# Fitting a nanobody to ribosomal protein L18E

A charged side chain is comfortable in water, and a binder that covers one must replace the hydrogen bonds it takes away. This site on ribosomal protein L18E, from TACK group archaea, posed that problem alongside another: its acidic and basic residues lay next to aromatic and aliphatic ones, which call for close nonpolar packing.

Target sequence: MVSHRYLAKKKLRTLKNYSKLWKVVYRYVKRPRRKMVEVNVEKLNYLTREGDIAVVPGVVLGGGKIDHKITVVAVSFTKGSLKKLEEAGCKYIYMWELDEPPRGPNIKLII

Starting nanobody: EVQLVESGGGVVQPGGSLRLSCVASRISIRYRAMAWYRQTPGNQRDWLATITSFGQELYADSVKGRFTVSRDNAKNTVYLQMNSLRPEDTALYYCRDSTYDYWGQGTLVTVSS

Backbone model:
Amino acid sequence: MVSHRYLAKKKLRTLKNYSKLWKVVYRYVKRPRRKMVEVNVEKLNYLTREGDIAVVPGVVLGGGKIDHKITVVAVSFTKGSLKKLEEAGCKYIYMWELDEPPRGPNIKLII
Amino acid sequence: EVQLVESGGGVVQPGGSLRLSCVASRISIRYRAMAWYRQTPGNQRDWLATITSFGQELYADSVKGRFTVSRDNAKNTVYLQMNSLRPEDTALYYCRDSTYDYWGQGTLVTVSS
Repeated sequence: MVSHRYLAKKKLRTLKNYSKLWKVVYRYVKRPRRKMVEVNVEKLNYLTREGDIAVVPGVVLGGGKIDHKITVVAVSFTKGSLKKLEEAGCKYIYMWELDEPPRGPNIKLII
Repeated sequence: EVQLVESGGGVVQPGGSLRLSCVASRISIRYRAMAWYRQTPGNQRDWLATITSFGQELYADSVKGRFTVSRDNAKNTVYLQMNSLRPEDTALYYCRDSTYDYWGQGTLVTVSS
């Protein structure tokens, strides 16, 4: 079984060419697994407004709550985070599922 | 051997609609992101839409609001509903397994008076 981190790194070899933001995302995802970014939904809630696109170069965890609609792109999601994102009406996308980076005026890298 | 087979292309008048299908074999699409692209002669393939394993729909600005991507995991099939078609939508349309990078052979759509 191929890991989500492996798939994300593979896809990022292409995605990184689109912008400096995606080069930075690639740099974070390439880090050793023990240093992988971990972000709770609570931090997403605090740092975003409805309609924002949050890019997490790591794992989204289920700690806290999220109460508004955003789009979250991440390497992976815990079961708890998926439940809370779904309940808030959020989109949740594995990074390796992207054909092109999402577009929008409010794209935020969250670490 | 993985195969993706597109169908449903044809000739349609401007303003018309078509529904494209992509049937996968030798793989299950259930855990894969699936996408639609198109290509005109002399140009690169343009991304149009992706449907994720979770069912999230992503669209290129050029087709947003006119095209709808969907999936039926039980039939191992991805669809592209194309409405309000225009002459510039004339192209060879490809299905792609975006997760593992497999491509279909394409189905031709011609939009003309």

All structures and outcomes here were computed, so every change in binding is a prediction and none is a measurement. Residues are numbered sequentially along each chain, not by an antibody scheme.

In the starting model, the binder's Tyr37, Thr50, Arg96 and Ser98 surrounded the target's Asp99 with polar partners. The binder's CDR2 loop lay against the target's Lys91 to Tyr94 and Glu97. A script chose the mutations, and each trial was built on and compared with the best design so far, called the parent.

## 1. Ser53Tyr/Phe54Thr

This CDR2 pair was superior to the starting design by the score. Ser53 had made two kinds of hydrogen bond to the target's Glu97. Tyr53 kept the backbone one, packed against the target's Tyr94 and Trp96, and hydrogen-bonded to Tyr94. Phe54 had touched the target's Leu82, Tyr92 and Tyr94, whereas Thr54 retained only Tyr92.

Elsewhere, the binder's Thr99 reached the target's Leu7, and its Gln56 left the target's Ile93. Moving the ring one position may have improved the fit, but neither mutation could be credited alone. Both were carried forward.

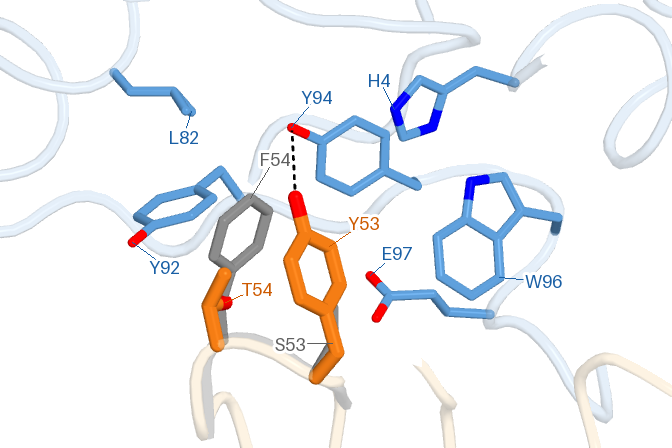
Ser53Tyr/Phe54Thr near the target's Tyr92, Tyr94, Trp96 and Glu97, with old side chains in gray, new ones in orange and target residues in blue. Here and below, any dashes link polar atoms that lie close in one sampled model; some don't hold up in repeat predictions, and the text doesn't count them.

## 2. Thr54Ser/Arg96Tyr

By the score, this variant was far inferior, and it could not be placed reliably on the target. In the parent, Thr54 rested on the target's Tyr92, while Arg96 in CDR3 formed a salt bridge with the target's Asp99. Tyrosine would spare position 96 its like-charge encounter with the target's Lys11, but cannot form that bridge. The missing charge was a plausible cause, though the smaller Ser54 may have contributed.

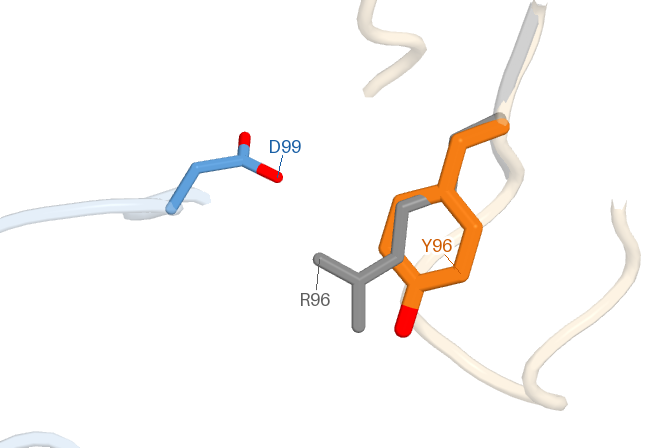
Arg96Tyr laid onto the parent's pose, with the target's Asp99.

## 3. Leu58Lys

The score placed this single CDR2 mutation far below the parent, and no dependable pose emerged. Leu58 had packed against the target's Ile93. Lysine probably suited that nonpolar contact poorly, since its charged tip needs water or a polar partner.

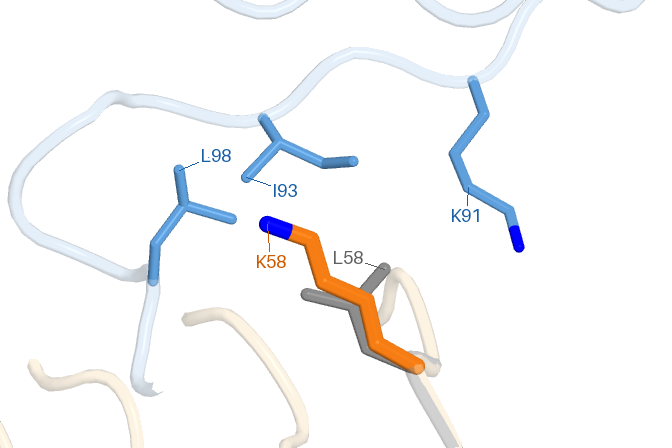
Leu58Lys laid onto the parent's pose, near the target's Lys91, Ile93 and Leu98.

## 4. Tyr53Glu/Arg96Lys

The pair proved far inferior by the score, with its binding mode unresolved. Glu53 replaced a ring that had packed on the target's Tyr94 and Trp96, and would bring an acid close to the target's Glu97. Lys96 preserved the positive charge but lacked arginine's reach and broad hydrogen-bonding group for the target's Asp99. Either change could have been responsible.

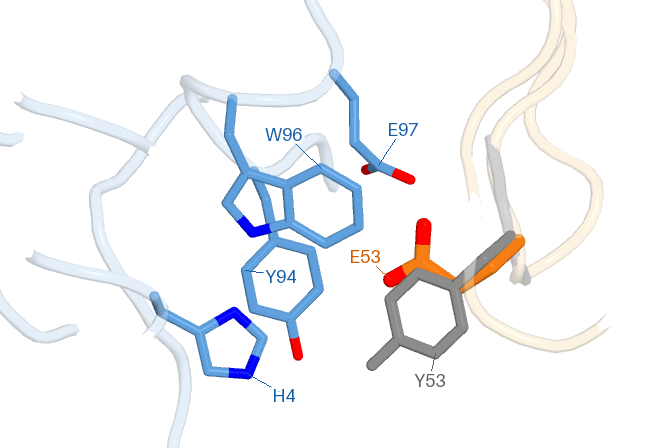
Tyr53Glu laid onto the parent's pose, near the target's Tyr94, Trp96 and Glu97.

## 5. Tyr53Ser/Gln56Glu

This combination scored as far inferior, and the nanobody adopted a different pose. Ser53 made no lasting target contact. Gln56 had lain against the target's Lys91 and Tyr92, but Glu56 packed on the target's Lys79 instead. Serine had been compatible with the original pose in the starting design, so the new charge or the loss of rings at both 53 and 54 may have prompted the move.

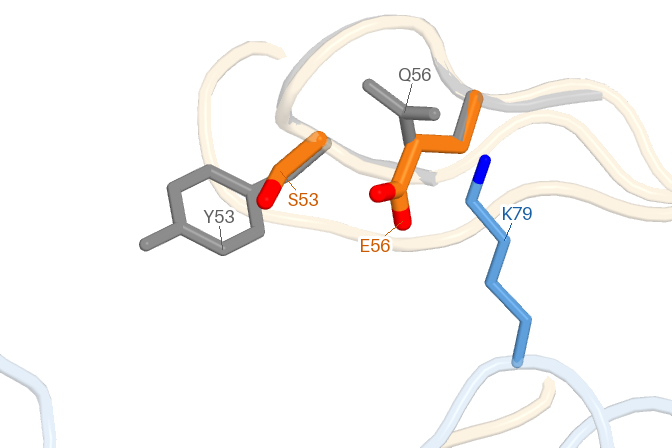
Tyr53Ser/Gln56Glu with the target's Lys79, the parent binder laid onto the new pose.

## 6. Tyr53Arg/Thr99Ser

The variant was inferior to the parent by the score. Arg53 still packed on the target's Tyr94 and Trp96 and kept the backbone hydrogen bond to Glu97, but lost the bond to Tyr94. In CDR3, Ser99 held on to the target's Trp96 while giving up Leu7.

The binder's Glu57 also lost its backbone hydrogen bond to the target's Lys91, and its Arg96 was no longer close to the target's Lys11. Several small losses may have outweighed that relief.

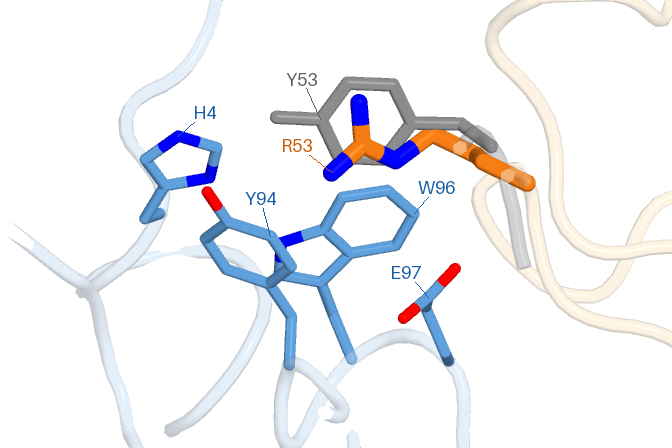
Tyr53Arg beside the target's His4, Tyr94, Trp96 and Glu97.

## 7. Tyr53Leu/Arg96Tyr

The result was far inferior by the score and gave no trustworthy complex. Leucine could offer packing at 53 but no hydroxyl for the target's Tyr94, and Tyr96 again removed the charge facing the target's Asp99. Two failures sharing Arg96Tyr cast suspicion on that mutation without isolating it.

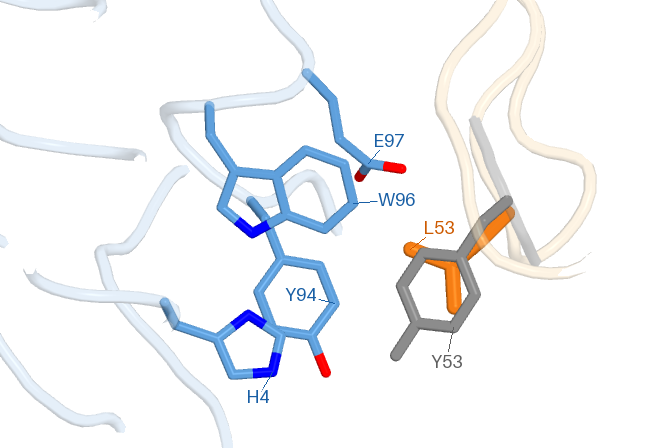
Tyr53Leu laid onto the parent's pose, with the target's Tyr94, Trp96 and Glu97.

## 8. Thr52Lys/Ser98Asn

The score rated this design far inferior, and its position on the target remained uncertain. Thr52 in CDR2 had packed against the target's Glu97. Ser98 in CDR3 had hydrogen-bonded to the target's Asp99 and, through a backbone bond, to Lys11. Although lysine complements glutamate in charge, both replacements were larger and may have crowded closely fitted positions.

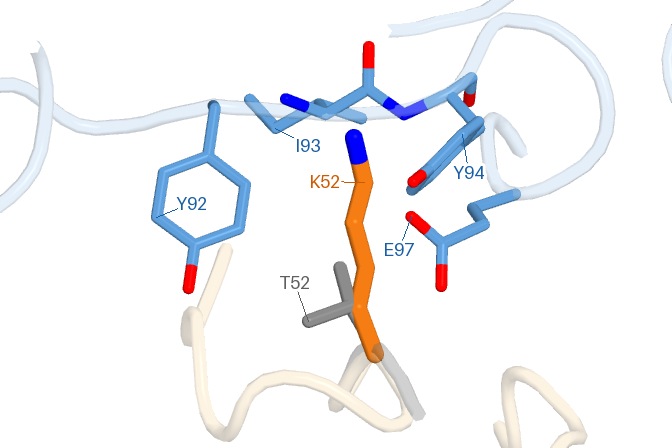
Thr52Lys laid onto the parent's pose, near the target's Tyr92, Ile93, Tyr94 and Glu97.

## 9. Thr54Tyr

This mutation was far inferior by the score and changed the pose. Where Thr54 had packed on the target's Tyr92, Tyr54 touched the target's His4 and hydrogen-bonded to Tyr94. The starting design had accommodated phenylalanine here, so a ring was not itself forbidden. The added hydroxyl, or competition with the binder's neighboring Tyr53, may have been the difficulty.

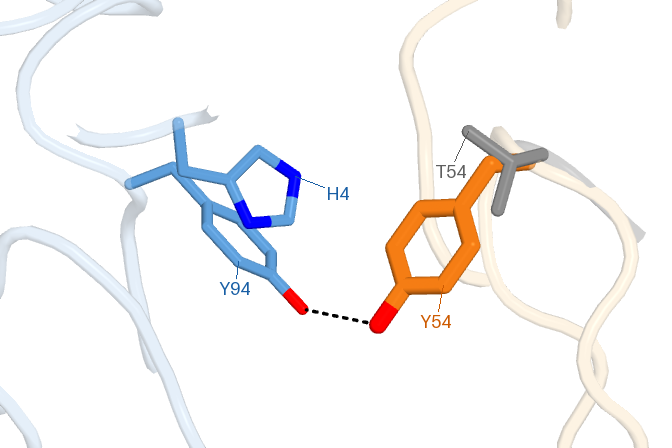
Thr54Tyr with the target's His4 and Tyr94, the parent binder laid onto the new pose.

## 10. Tyr31Thr/Ala35Tyr

These CDR1 mutations left the score about level with the parent. Position 31 only grazed the target's Trp96, before and after. Ala35 had scarcely reached the target's Asp99, whereas Tyr35 packed on Asp99 and Glu97 and hydrogen-bonded to the Glu97 backbone.

The binder's Ser98 also gained packing on the target's Trp96. However, framework residues Tyr37 and Trp47 stopped packing on the target's Asp99, and Trp47 lost Glu100 as well. Gains and losses apparently cancelled, and the parent was retained.

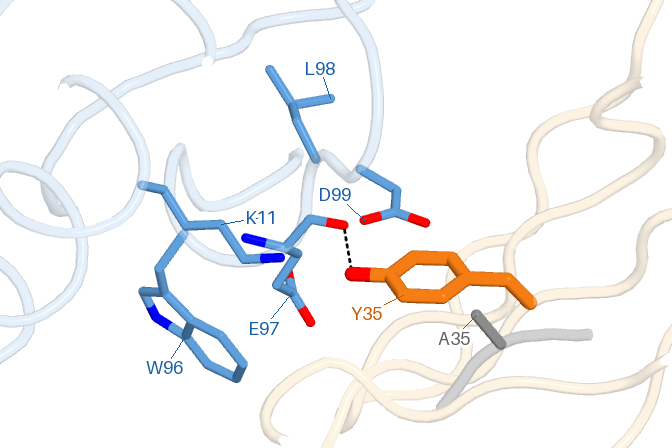
Ala35Tyr among the target's Lys11, Trp96, Glu97, Leu98 and Asp99.

## 11. Tyr53Thr

Threonine was superior to tyrosine here by the score. It gave up the target's Tyr94 but kept the Trp96 packing and the backbone hydrogen bond to Glu97, and it restored the additional Glu97 bond seen with serine. Threonine seemingly combined a well-placed hydroxyl with enough carbon to pack.

The binder's Glu57 lost its bond to the target's Lys91, and Arg96 no longer sat near the target's Lys11. Both also happened in trial 6, so they did not by themselves explain the gain. Thr53 joined Thr54 in the new parent.

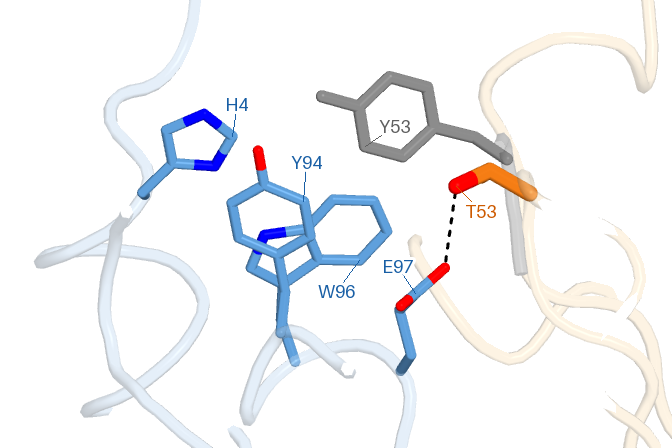
Tyr53Thr beside the target's His4, Tyr94, Trp96 and Glu97.

## 12. Tyr59Trp

By the score, this CDR2 mutation was comparable to the parent. Tyr59 had no persistent target contact, and Trp59 merely brushed the target's Arg103. The larger ring probably lay too far out to matter, and it was not kept.

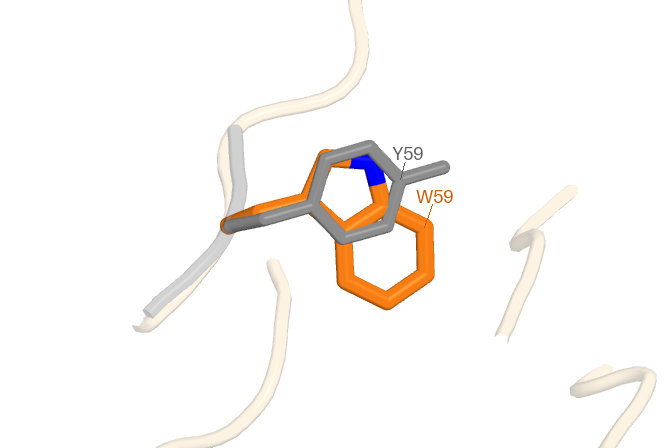
Tyr59Trp, with no target residue close enough to be drawn.

## 13. Tyr31Ala/Arg96Ser

The design was far inferior by the score and lacked a convincing pose. Tyr31 had made only glancing contact with the target's Trp96, and its replacement had been tolerated in trial 10. The likelier cause was therefore Ser96, too short and uncharged to replace the salt bridge to the target's Asp99.

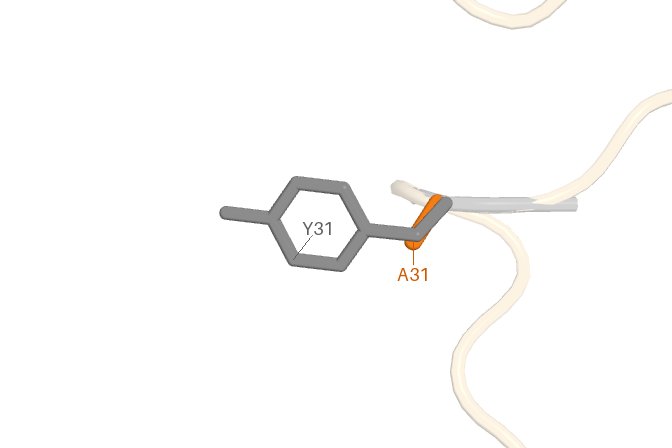
Tyr31Ala laid onto the parent's pose, with no target residue close enough to be drawn.

## 14. Thr53Lys

Lysine was far inferior by the score, and no reliable arrangement was found. It removed the hydroxyl and compact shape with which Thr53 had met the target's Glu97 and Trp96. A nearby acid was evidently not enough to make a positive charge useful. Arginine had kept the pose in trial 6, perhaps because its flat end packs better on aromatic rings.

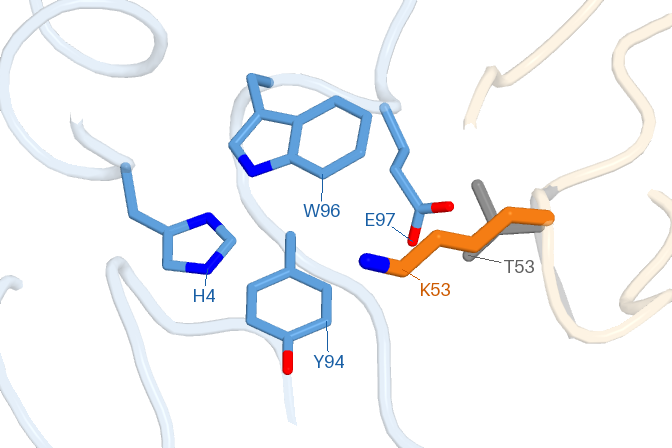
Thr53Lys laid onto the parent's pose, near the target's Tyr94, Trp96 and Glu97.

## 15. Tyr59Phe/Ser98Asp

This pair came out far inferior by the score, without a well-defined complex. Tyr59 had no regular target contact to lose. Asp98, however, replaced a hydrogen-bond donor to the target's Asp99 with another negative charge, making repulsion the more plausible explanation.

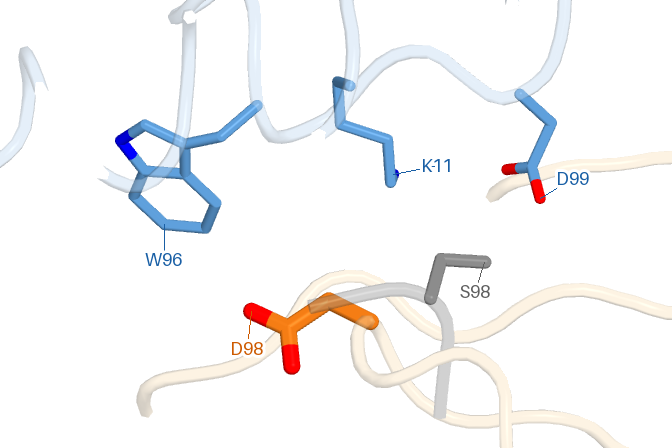
Ser98Asp laid onto the parent's pose, with the target's Lys11, Trp96 and Asp99.

## 16. Gln56Leu

The score judged this CDR2 mutation superior to the parent. Gln56 had packed only on the target's Lys91, while Leu56 packed on both Lys91 and Ile93. A branched hydrocarbon likely suited the isoleucine and the lysine's nonpolar stem better than an amide did. The mutation was kept.

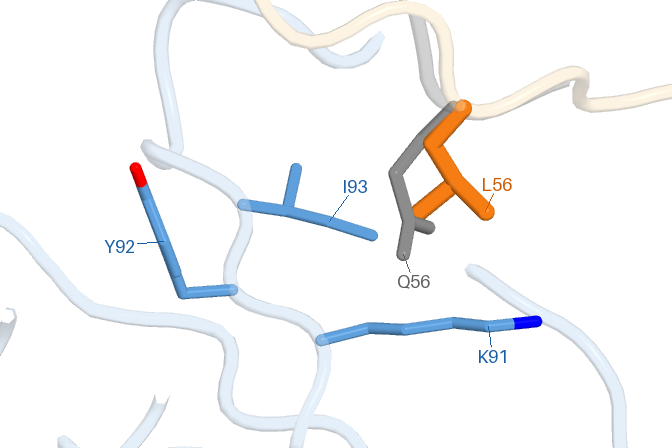
Gln56Leu against the target's Lys91, Tyr92 and Ile93.

## The resulting nanobody

The best design carried Ser53Thr/Phe54Thr/Gln56Leu, all in CDR2. It was far superior to the start by the score, and its interface was predicted with confidence.

Final sequence: EVQLVESGGGVVQPGGSLRLSCVASRISIRYRAMAWYRQTPGNQRDWLATITTTGLELYADSVKGRFTVSRDNAKNTVYLQMNSLRPEDTALYYCRDSTYDYWGQGTLVTVSS

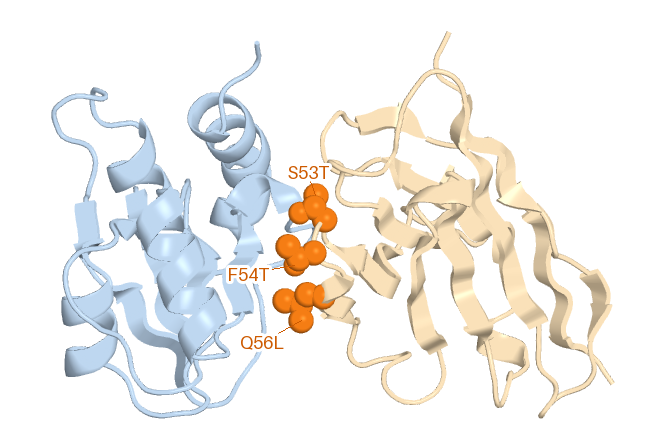
The whole final complex, with the target in pale blue, the binder in pale orange and side chains that differ from the start as orange spheres.

## What this target wants

The predictions favored keeping the binder's Tyr37, Thr50, Arg96 and Ser98 as polar partners for the target's Asp99. Every variant that changed 96 or 98 lost its pose, although each carried a second mutation. Around this center, the binder's Trp47 packed on the target's Asp99 and Glu100, Ala33 and Thr52 on Glu97, and Thr99 on Trp96, while the binder's Asp61 paired with the target's Arg103.

In CDR2, the models preferred a compact hydroxyl-bearing side chain at 53 for the target's Glu97 and Trp96, threonine at 54 against Tyr92, and leucine at 56 over Lys91 and Ile93. They argued against lysine at 53 or 58, tyrosine at 54 beside a tyrosine at 53 and, less directly, an acid facing the target's Asp99 or Glu97. Extra bulk at 35 or 59 brought no clear predicted benefit.